Substitutions in a minibinder against ribosomal-protein-alanine N-acetyltransferase

The target is ribosomal-protein-alanine N-acetyltransferase from Legionellales.

Target sequence: MNHDIPIVIRPMQSRDVPVVTQIAKMVMPYSWSESIFQDCLQGDYQAWVMQQGSLDIANAVLGFIVSLVQVGEGQILKVAIRQRVQGQGYGRQLVEHALTKMQQDINRIFLEVRISNSQALAFYQSLGFKAVGQRRDYYRTDDGREDAVIMEKVIEHQTN

Starting binder sequence: MIERLLAFYEAQGLPSDSHLYRAFKRWLEEGSPSISDSDREFLHIAVRAYQRAGGEVDEDFLR

Backbone model:
């Protein structure tokens, strides 16, 4: 039996932006440009890639997540996994990683999901997110637009 | 609204050569620009952070 090459989550770097942009283009409509991803390497953004193995090659990158921490609040902005490795829990690993990295200094985390994406809605509910609102006609579709569901997870910091 | 939004991000050190800064400046200058869907999404993320910080946002803007 062949051994598995381990999965590594590491900070996104400028050299990853072309492959990250490609992955986004392949798995979501109306994806971000490279210049947007470059913005996400600085300031209050936290951007991570997931790769198979430690080698610095484009095919090794399996997916990415971008989050933002501002004013005591976190947001998950974009999550994508290469189509051929979806359904294997990698998206969950990325999201859990980002939540762990954000939680120390924030009270709540937000995200938006297409109203039609029932799988993502159920997934985020399993992580403690709750639907708290909608944005009408926020996402483009092939023949129009669809609503976004706004989801919130409240972070409770224990005091002694 | 856009002026206060830009000031909010400038106070947090937003670089003037960033995509977001240039998008806000263009928005301020044009009032209601035609923007791509990916720019719209990214700008809305930034506006929502401002709103959560207590900033006032026109209700039509978030549509």
């Amino acid at each position: 039996m062949n051994h598995d090459i381990p999965i590594v989550i590491r900070p996104m770097q400028s050299r990853d932006v072309p492959v990250v942009t490609q992955i986004a283009k392949m798995v979501m409509p109306y994806s971000w440009s490279e210049s947007i991803f470059q913005d996400c390497l600085q300031g209050d953004y936290q951007a991570w890639v997931m790769q198979q193995g430690s080698l610095d090659i484009a095919n090794a990158v399996l997916g990415f997540i971008v989050s933002l921490v501002q004013v005591g609040e976190g947001q998950i902005l974009k999550v994508a996994i290469r189509q051929r490795v979806q359904g294997q829990g990698y998206g969950r690993q990325l999201v859990e990683h980002a939540l762990t990295k954000m939680q120390q200094d924030i009270n709540r985390i937000f995200l938006e999901v297409r109203i039609s994406n029932s799988q993502a809605l159920a997934f985020y509910q399993s992580l403690g997110f709750k639907a708290v609102g909608q944005r009408r006609d926020y996402y483009r579709t092939d023949d129009g637009r669809e609503d976004a569901v706004i989801m919130e997870k409240v972070i409770e910091h224990q005091t002694n | 609204m856009i002026e206060r939004l830009l000031a909010f991000y400038e106070a947090q050190g937003l670089p003037s050569d960033s995509h977001l800064y240039r998008a806000f400046k263009r928005w301020l200058e044009e009032g209601s620009p035609s923007i791509s869907d990916s720019d719209r999404e990214f700008l809305h993320i930034a506006v929502r952070a401002y709103q959560r910080a207590g900033g006032e946002v026109d209700e039509d803007f978030l549509r």

All structures and binding outcomes described here are computed predictions, not measurements.

Applied to the starting binder, which is the first template, Ala49Gln is predicted to disfavor binding. Ala49, on binder helix 3, rests against target Gln70. A longer, polar side chain may fit poorly there, but the mutant cannot be placed reliably on the target, so crowding is only an inference.

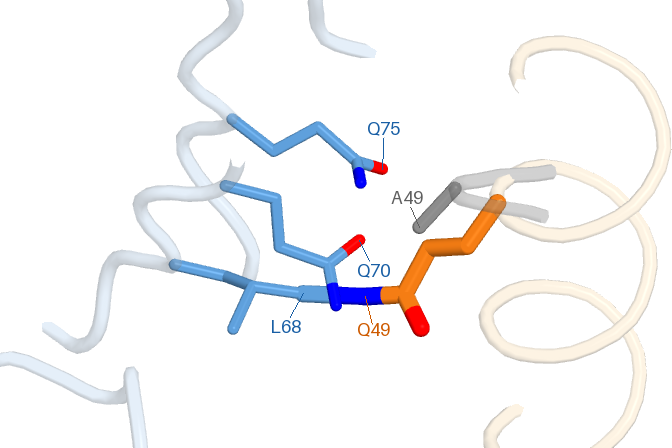
Ala49Gln, with the old side chain in gray, the new one in orange, and target Leu68, Gln70 and Gln75 in blue. These views use one predicted model apiece and draw its polar contacts as dashes; the text follows the consensus of the predictions, so the two can differ.

For the Gln12Asn and Asp37Pro mutant, the predicted strength of binding shrinks. Binder Gln12 only grazes target Asp44 and Gln70, whereas binder Asp37 forms salt bridges with target Arg140 and Arg145. No dependable bound arrangement emerges. Proline cannot supply the negative charge, which is a plausible cause, though the substitutions are not tested separately.

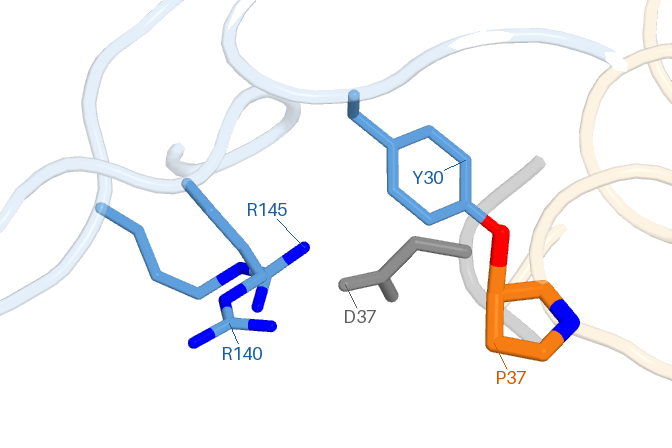
Asp37Pro, shown with target Tyr30, Arg140 and Arg145.

Gln12Phe may render the binder less potent than the template, according to the prediction. It puts a large nonpolar ring on helix 1 beside target Asp44 and Gln70, and the binder's placement becomes uncertain. This polar patch probably offers an aromatic ring little to settle against.

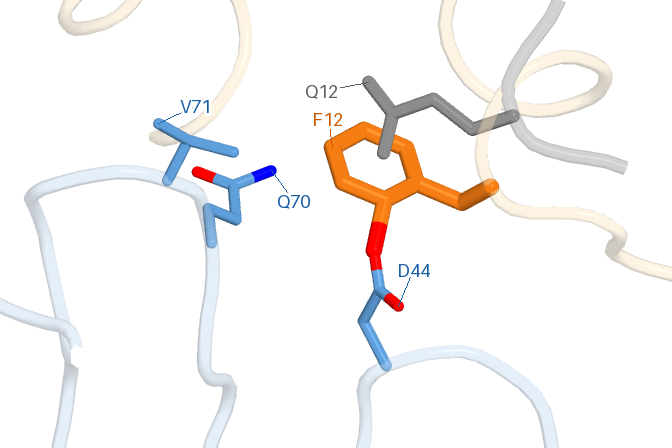
Gln12Phe, shown with target Asp44, Gln70 and Val71.

The Glu41Phe mutant is dropped, as it is computed to bind worse. Glu41, on binder helix 3, hydrogen-bonds to target Trp32, pairs with Lys78 and lies against Tyr138. The mutant's own contacts are unresolved. Despite the aromatic neighbors, the site seems to need a carboxylate's charge and hydrogen bonding, which phenylalanine lacks.

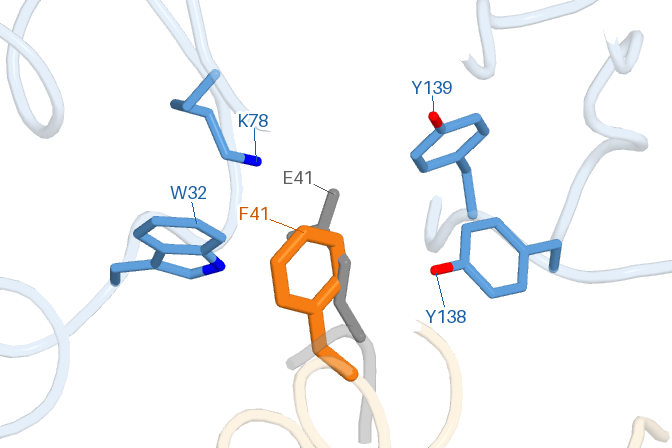
Glu41Phe laid onto the template's pose, with target Trp32, Lys78, Tyr138 and Tyr139.

In this binder, Leu20Met with Arg48Glu reduces predicted binding and leaves no trustworthy complex. In the template, Leu20 of helix 2 makes a backbone hydrogen bond to target Asp39. Binder Arg48 forms a salt bridge with target Glu112, hydrogen-bonds to Tyr138 and lies against the like-charged Arg135. Reversing its charge could ease that repulsion but create another with target Glu112. The methionine may also contribute.

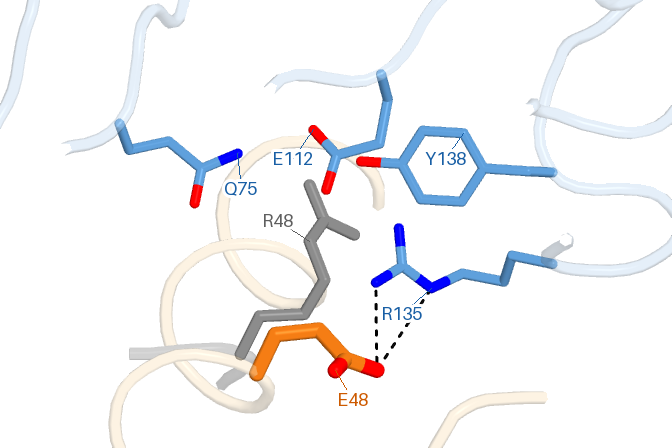
Arg48Glu, shown with target Gln75, Glu112, Arg135 and Tyr138.

Ser18Gly with Phe42Arg seems to diminish modelled affinity. Ser18, in a binder loop, hardly reaches target Asp39, but binder Phe42 nestles among target Trp32, Ile36, Asp39, Cys40 and Tyr45. The mutant has no well-defined position. Burying a charge in this largely nonpolar pocket is probably costly, even with an aspartate nearby, and glycine may loosen the loop as well.

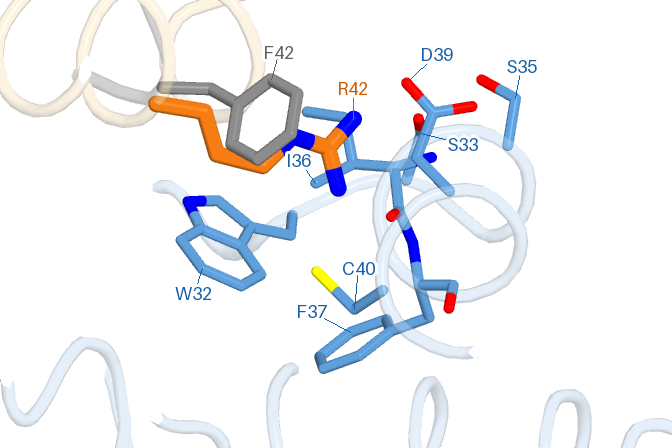
Phe42Arg laid onto the template's pose, with target Trp32, Ser33, Ser35, Ile36, Phe37, Asp39 and Cys40.

Applied to the template, Asp37Leu with Arg48Ile is expected to disfavor binding. Neither hydrocarbon side chain can sustain the old charge pairs, from binder Asp37 to target Arg140 and Arg145 and from binder Arg48 to target Glu112. The resulting complex is too uncertain to show which loss matters more.

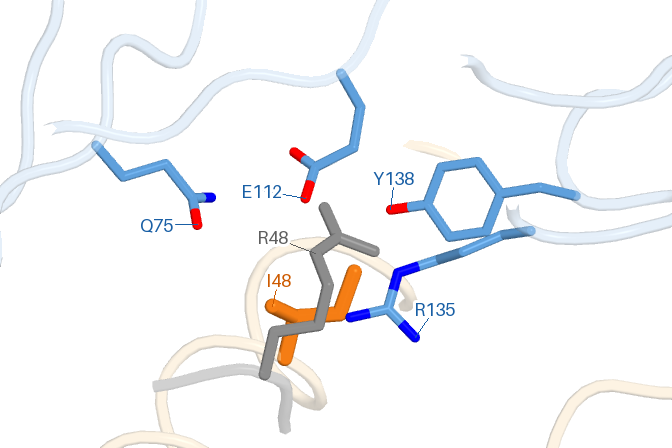
Arg48Ile, shown with target Gln75, Glu112, Arg135 and Tyr138.

For the Gln12Arg and Leu14Gln mutant, the predicted strength of binding grows greatly. Where glutamine only brushed the surface, binder Arg12 lies against target Asp44 and forms a salt bridge with it. In the adjoining loop, Leu14 had no lasting contact, while Gln14 hydrogen-bonds to the backbone of target Asp39 and rests on Tyr45. Elsewhere, binder Pro15 meets target Gln42 and binder Arg52 hydrogen-bonds to target Gln75, although binder His19 loses its hydrogen bond to target Ser35. Both new side chains appear to suit this acidic, polar stretch, so neither gets sole credit. This mutant becomes the template.

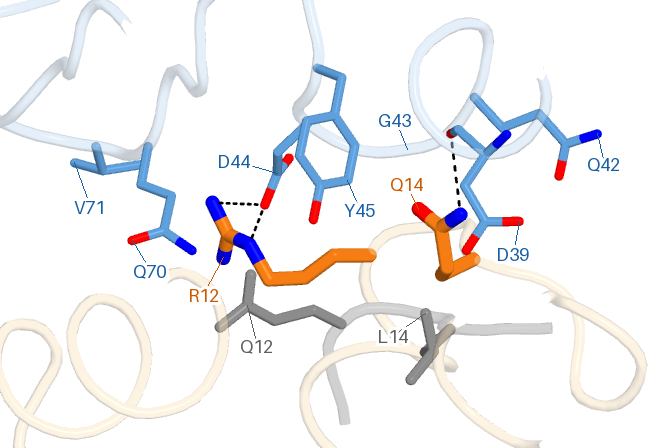
Gln12Arg and Leu14Gln, shown with target Asp39, Gln42, Gly43, Asp44, Tyr45, Gln70 and Val71.

Pro15Glu with Ala49Tyr is predicted to render the binder far less potent than the template. Glu15 gives up the proline's contact with target Gln42. Tyr49 presses on target Gln70 and Val71, where alanine only skimmed Leu68 and Gln70, and the binder shifts. New contacts join binder Arg22, His44 and Arg48 to target Asp39, Arg135 and Gln75, respectively. However, binder Arg12 no longer lies against target Asp44, and binder Gln14 loses its hold on target Asp39 and Tyr45. The bulky ring may lever the binder out of place, though the loop substitution could also be responsible.

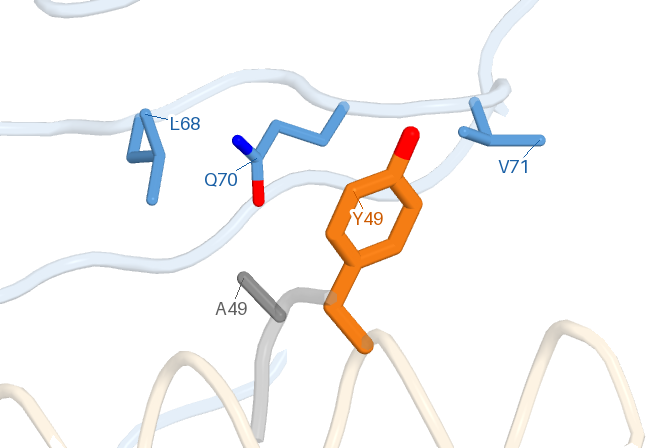
Ala49Tyr, shown with target Leu68, Gln70 and Val71.

The Arg40Leu mutant is set aside, with weaker computed binding. Neither side chain at this helix 3 position contacts the target steadily. Binder Phe42 gains contact with target Cys40 and binder Asp37 stops resting against target Arg140, but these indirect changes do not clearly explain the result.

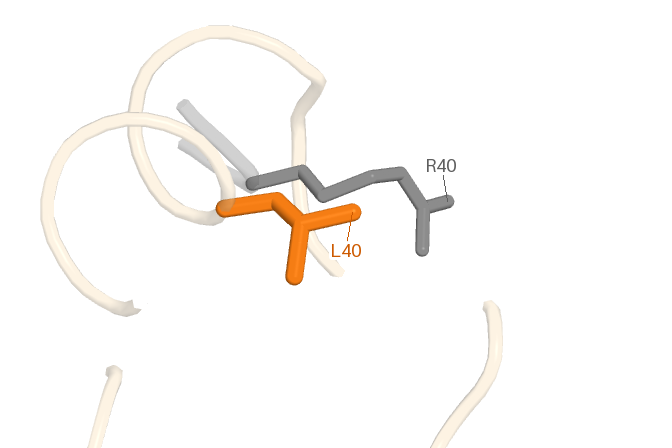
Arg40Leu, with no target residue close enough to be drawn.

In this binder, Glu41Ile sharply reduces predicted binding. Isoleucine can keep neither the hydrogen bond to target Trp32 nor the salt bridge to Lys78, and the mutant finds no reliable placement. Aromatic and aliphatic replacements both fare worse on their own, which points to the carboxylate as the useful feature.

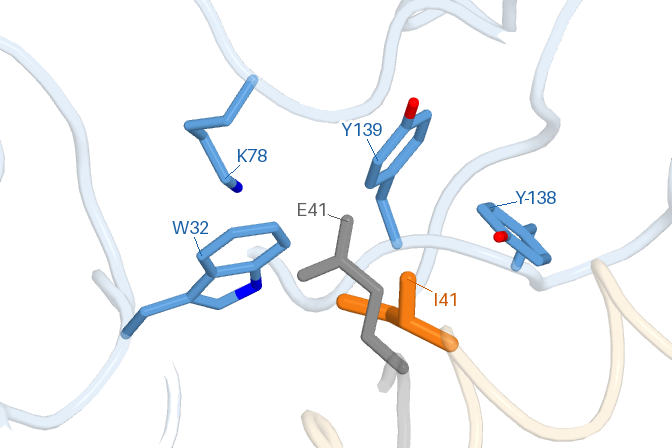
Glu41Ile, shown with target Trp32, Lys78, Tyr138 and Tyr139.

Asp37Ser with Arg48Ile seems to diminish computed affinity severely, and the bound arrangement is unresolved. Serine is polar but lacks the charge that paired with target Arg140 and Arg145. Isoleucine cannot reproduce arginine's bonds to target Glu112 and Tyr138. As with the earlier mutant at these positions, lost charge pairing is a likely cause that cannot be assigned to either site alone.

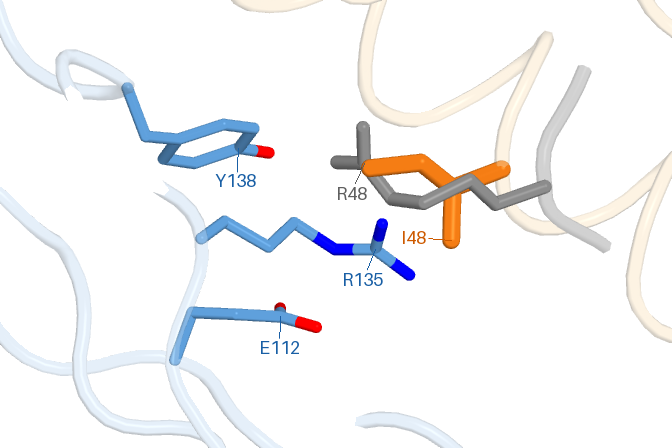
Arg48Ile, shown with target Glu112, Arg135 and Tyr138.

Applied to the template, Arg12Glu with Leu20Lys strongly disfavors modelled binding. Glutamate would face target Asp44 with a like charge in place of a salt bridge. Lysine replaces the nonpolar leucine that makes a backbone hydrogen bond to target Asp39. Either could do harm, and there is no credible complex to distinguish them.

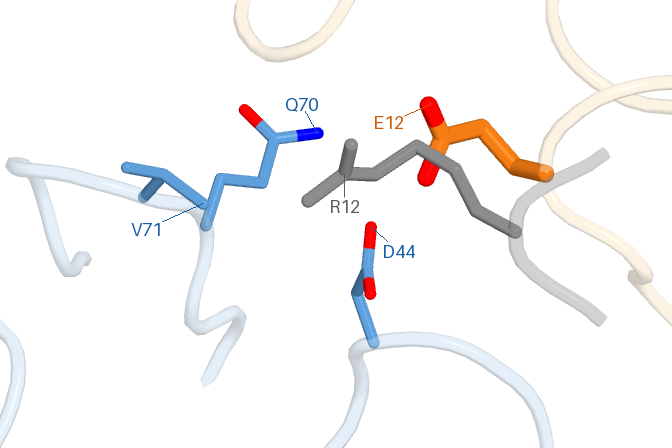
Arg12Glu laid onto the template's pose, with target Asp44, Gln70 and Val71.

For the Leu20Ala mutant, the expected strength of binding shrinks greatly. The backbone hydrogen bond to target Asp39 survives and binder Phe42 gains contact with target Cys40, but binder Gln14 comes off target Tyr45. These small changes hardly account for so large a loss. The leucine side chain may support the binder's own packing around the loop, which would also fit the poorer mutants carrying methionine or lysine here.

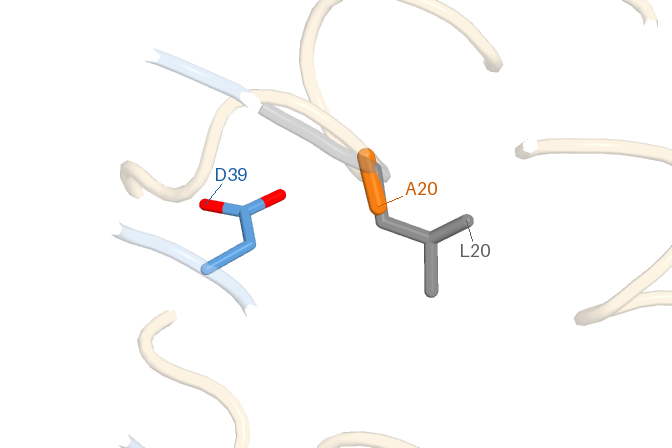
Leu20Ala, shown with target Asp39.

Leu5Ile with Ser38Pro may render the binder more potent than the template, by prediction. Binder position 5 has no stable target contact with either side chain. Ser38 leaned only on target Trp32, whereas Pro38 spreads across Tyr30, Ser31 and Trp32, and binder Phe42 also reaches target Cys40. Proline offers a nonpolar ring to this aromatic loop and is often tolerated near the start of a helix, though its effect is not isolated. Both substitutions join the template.

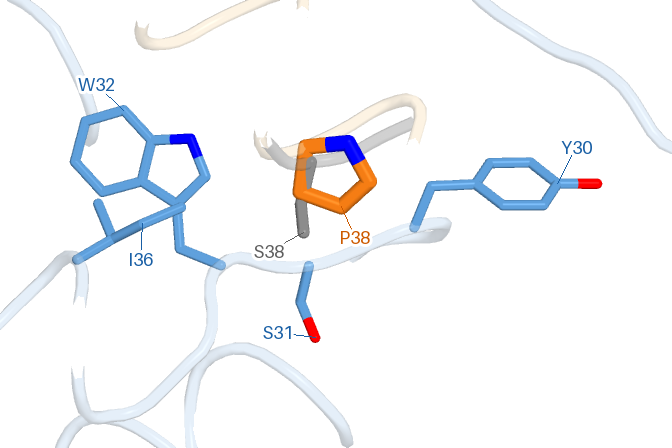
Ser38Pro, shown with target Tyr30, Ser31 and Trp32.

Tyr21Phe seems to enhance predicted affinity and is kept. Neither residue at this helix 2 position touches the target consistently, and binder Phe42 loses its contact with target Cys40, so the contacts do not explain the gain. Removing the hydroxyl might improve packing within the binder.

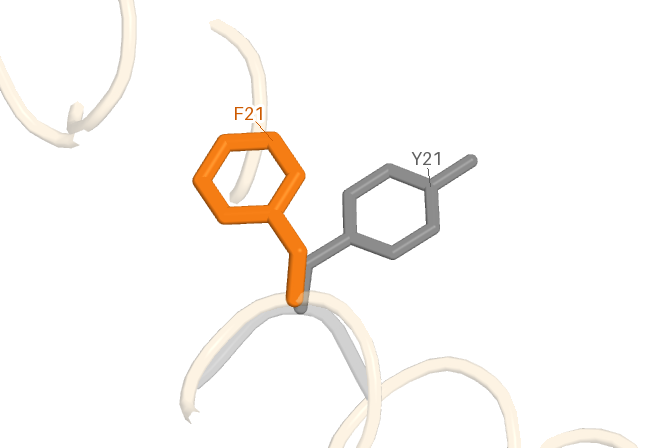
Tyr21Phe, with no target residue near enough to be drawn.

The best design overall carries Leu5Ile, Gln12Arg, Leu14Gln, Tyr21Phe and Ser38Pro. It is predicted to bind far better than the starting binder, with a confidently modelled interface.

Final binder sequence: MIERILAFYEARGQPSDSHLFRAFKRWLEEGSPSISDPDREFLHIAVRAYQRAGGEVDEDFLR

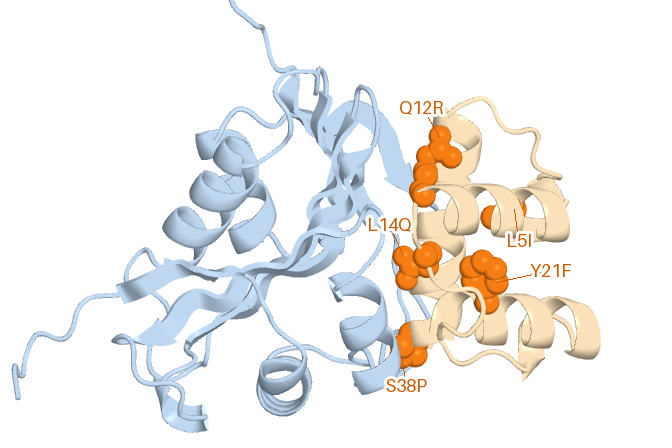
The whole final complex, with the target in pale blue, the binder in pale orange and the side chains that differ from the start as orange spheres.

The predictions favor a binder with a nonpolar center flanked by matched charges. At the center, binder Phe42 supplies an aromatic ring to target Trp32, Ile36, Asp39 and Tyr45. Binder Pro38 covers target Ser31 and Trp32, binder Ile45 meets target Leu77, and binder His19 rests on target Ser35 and Ile36. Acidic side chains are favored at binder position 41, for target Lys78 and Trp32, and at position 37, for target Arg140 and Arg145. The case for position 41 is firmer because it rests on single substitutions.

Along the target stretch from Asp39 to Tyr45, the favored binder combines a long positive side chain at 12, a hydrogen-bonding amide at 14 and proline at 15. Leucine at 20 and phenylalanine at 21 are preferred too, possibly for internal support. Binder Arg52 engages target Glu73 and Gln75. Binder Arg48 seems worth keeping, although it was only replaced in double mutants and its steady contact in the final complex is with target Arg135 alone.

The predictions argue against nonpolar replacements for binder Glu41, leucine at 40, phenylalanine at 12, a shortened side chain at 20 and larger ones at 49. Less directly, they also discourage removing the charge at 37, reversing it at 12 or 48, and introducing one at 42.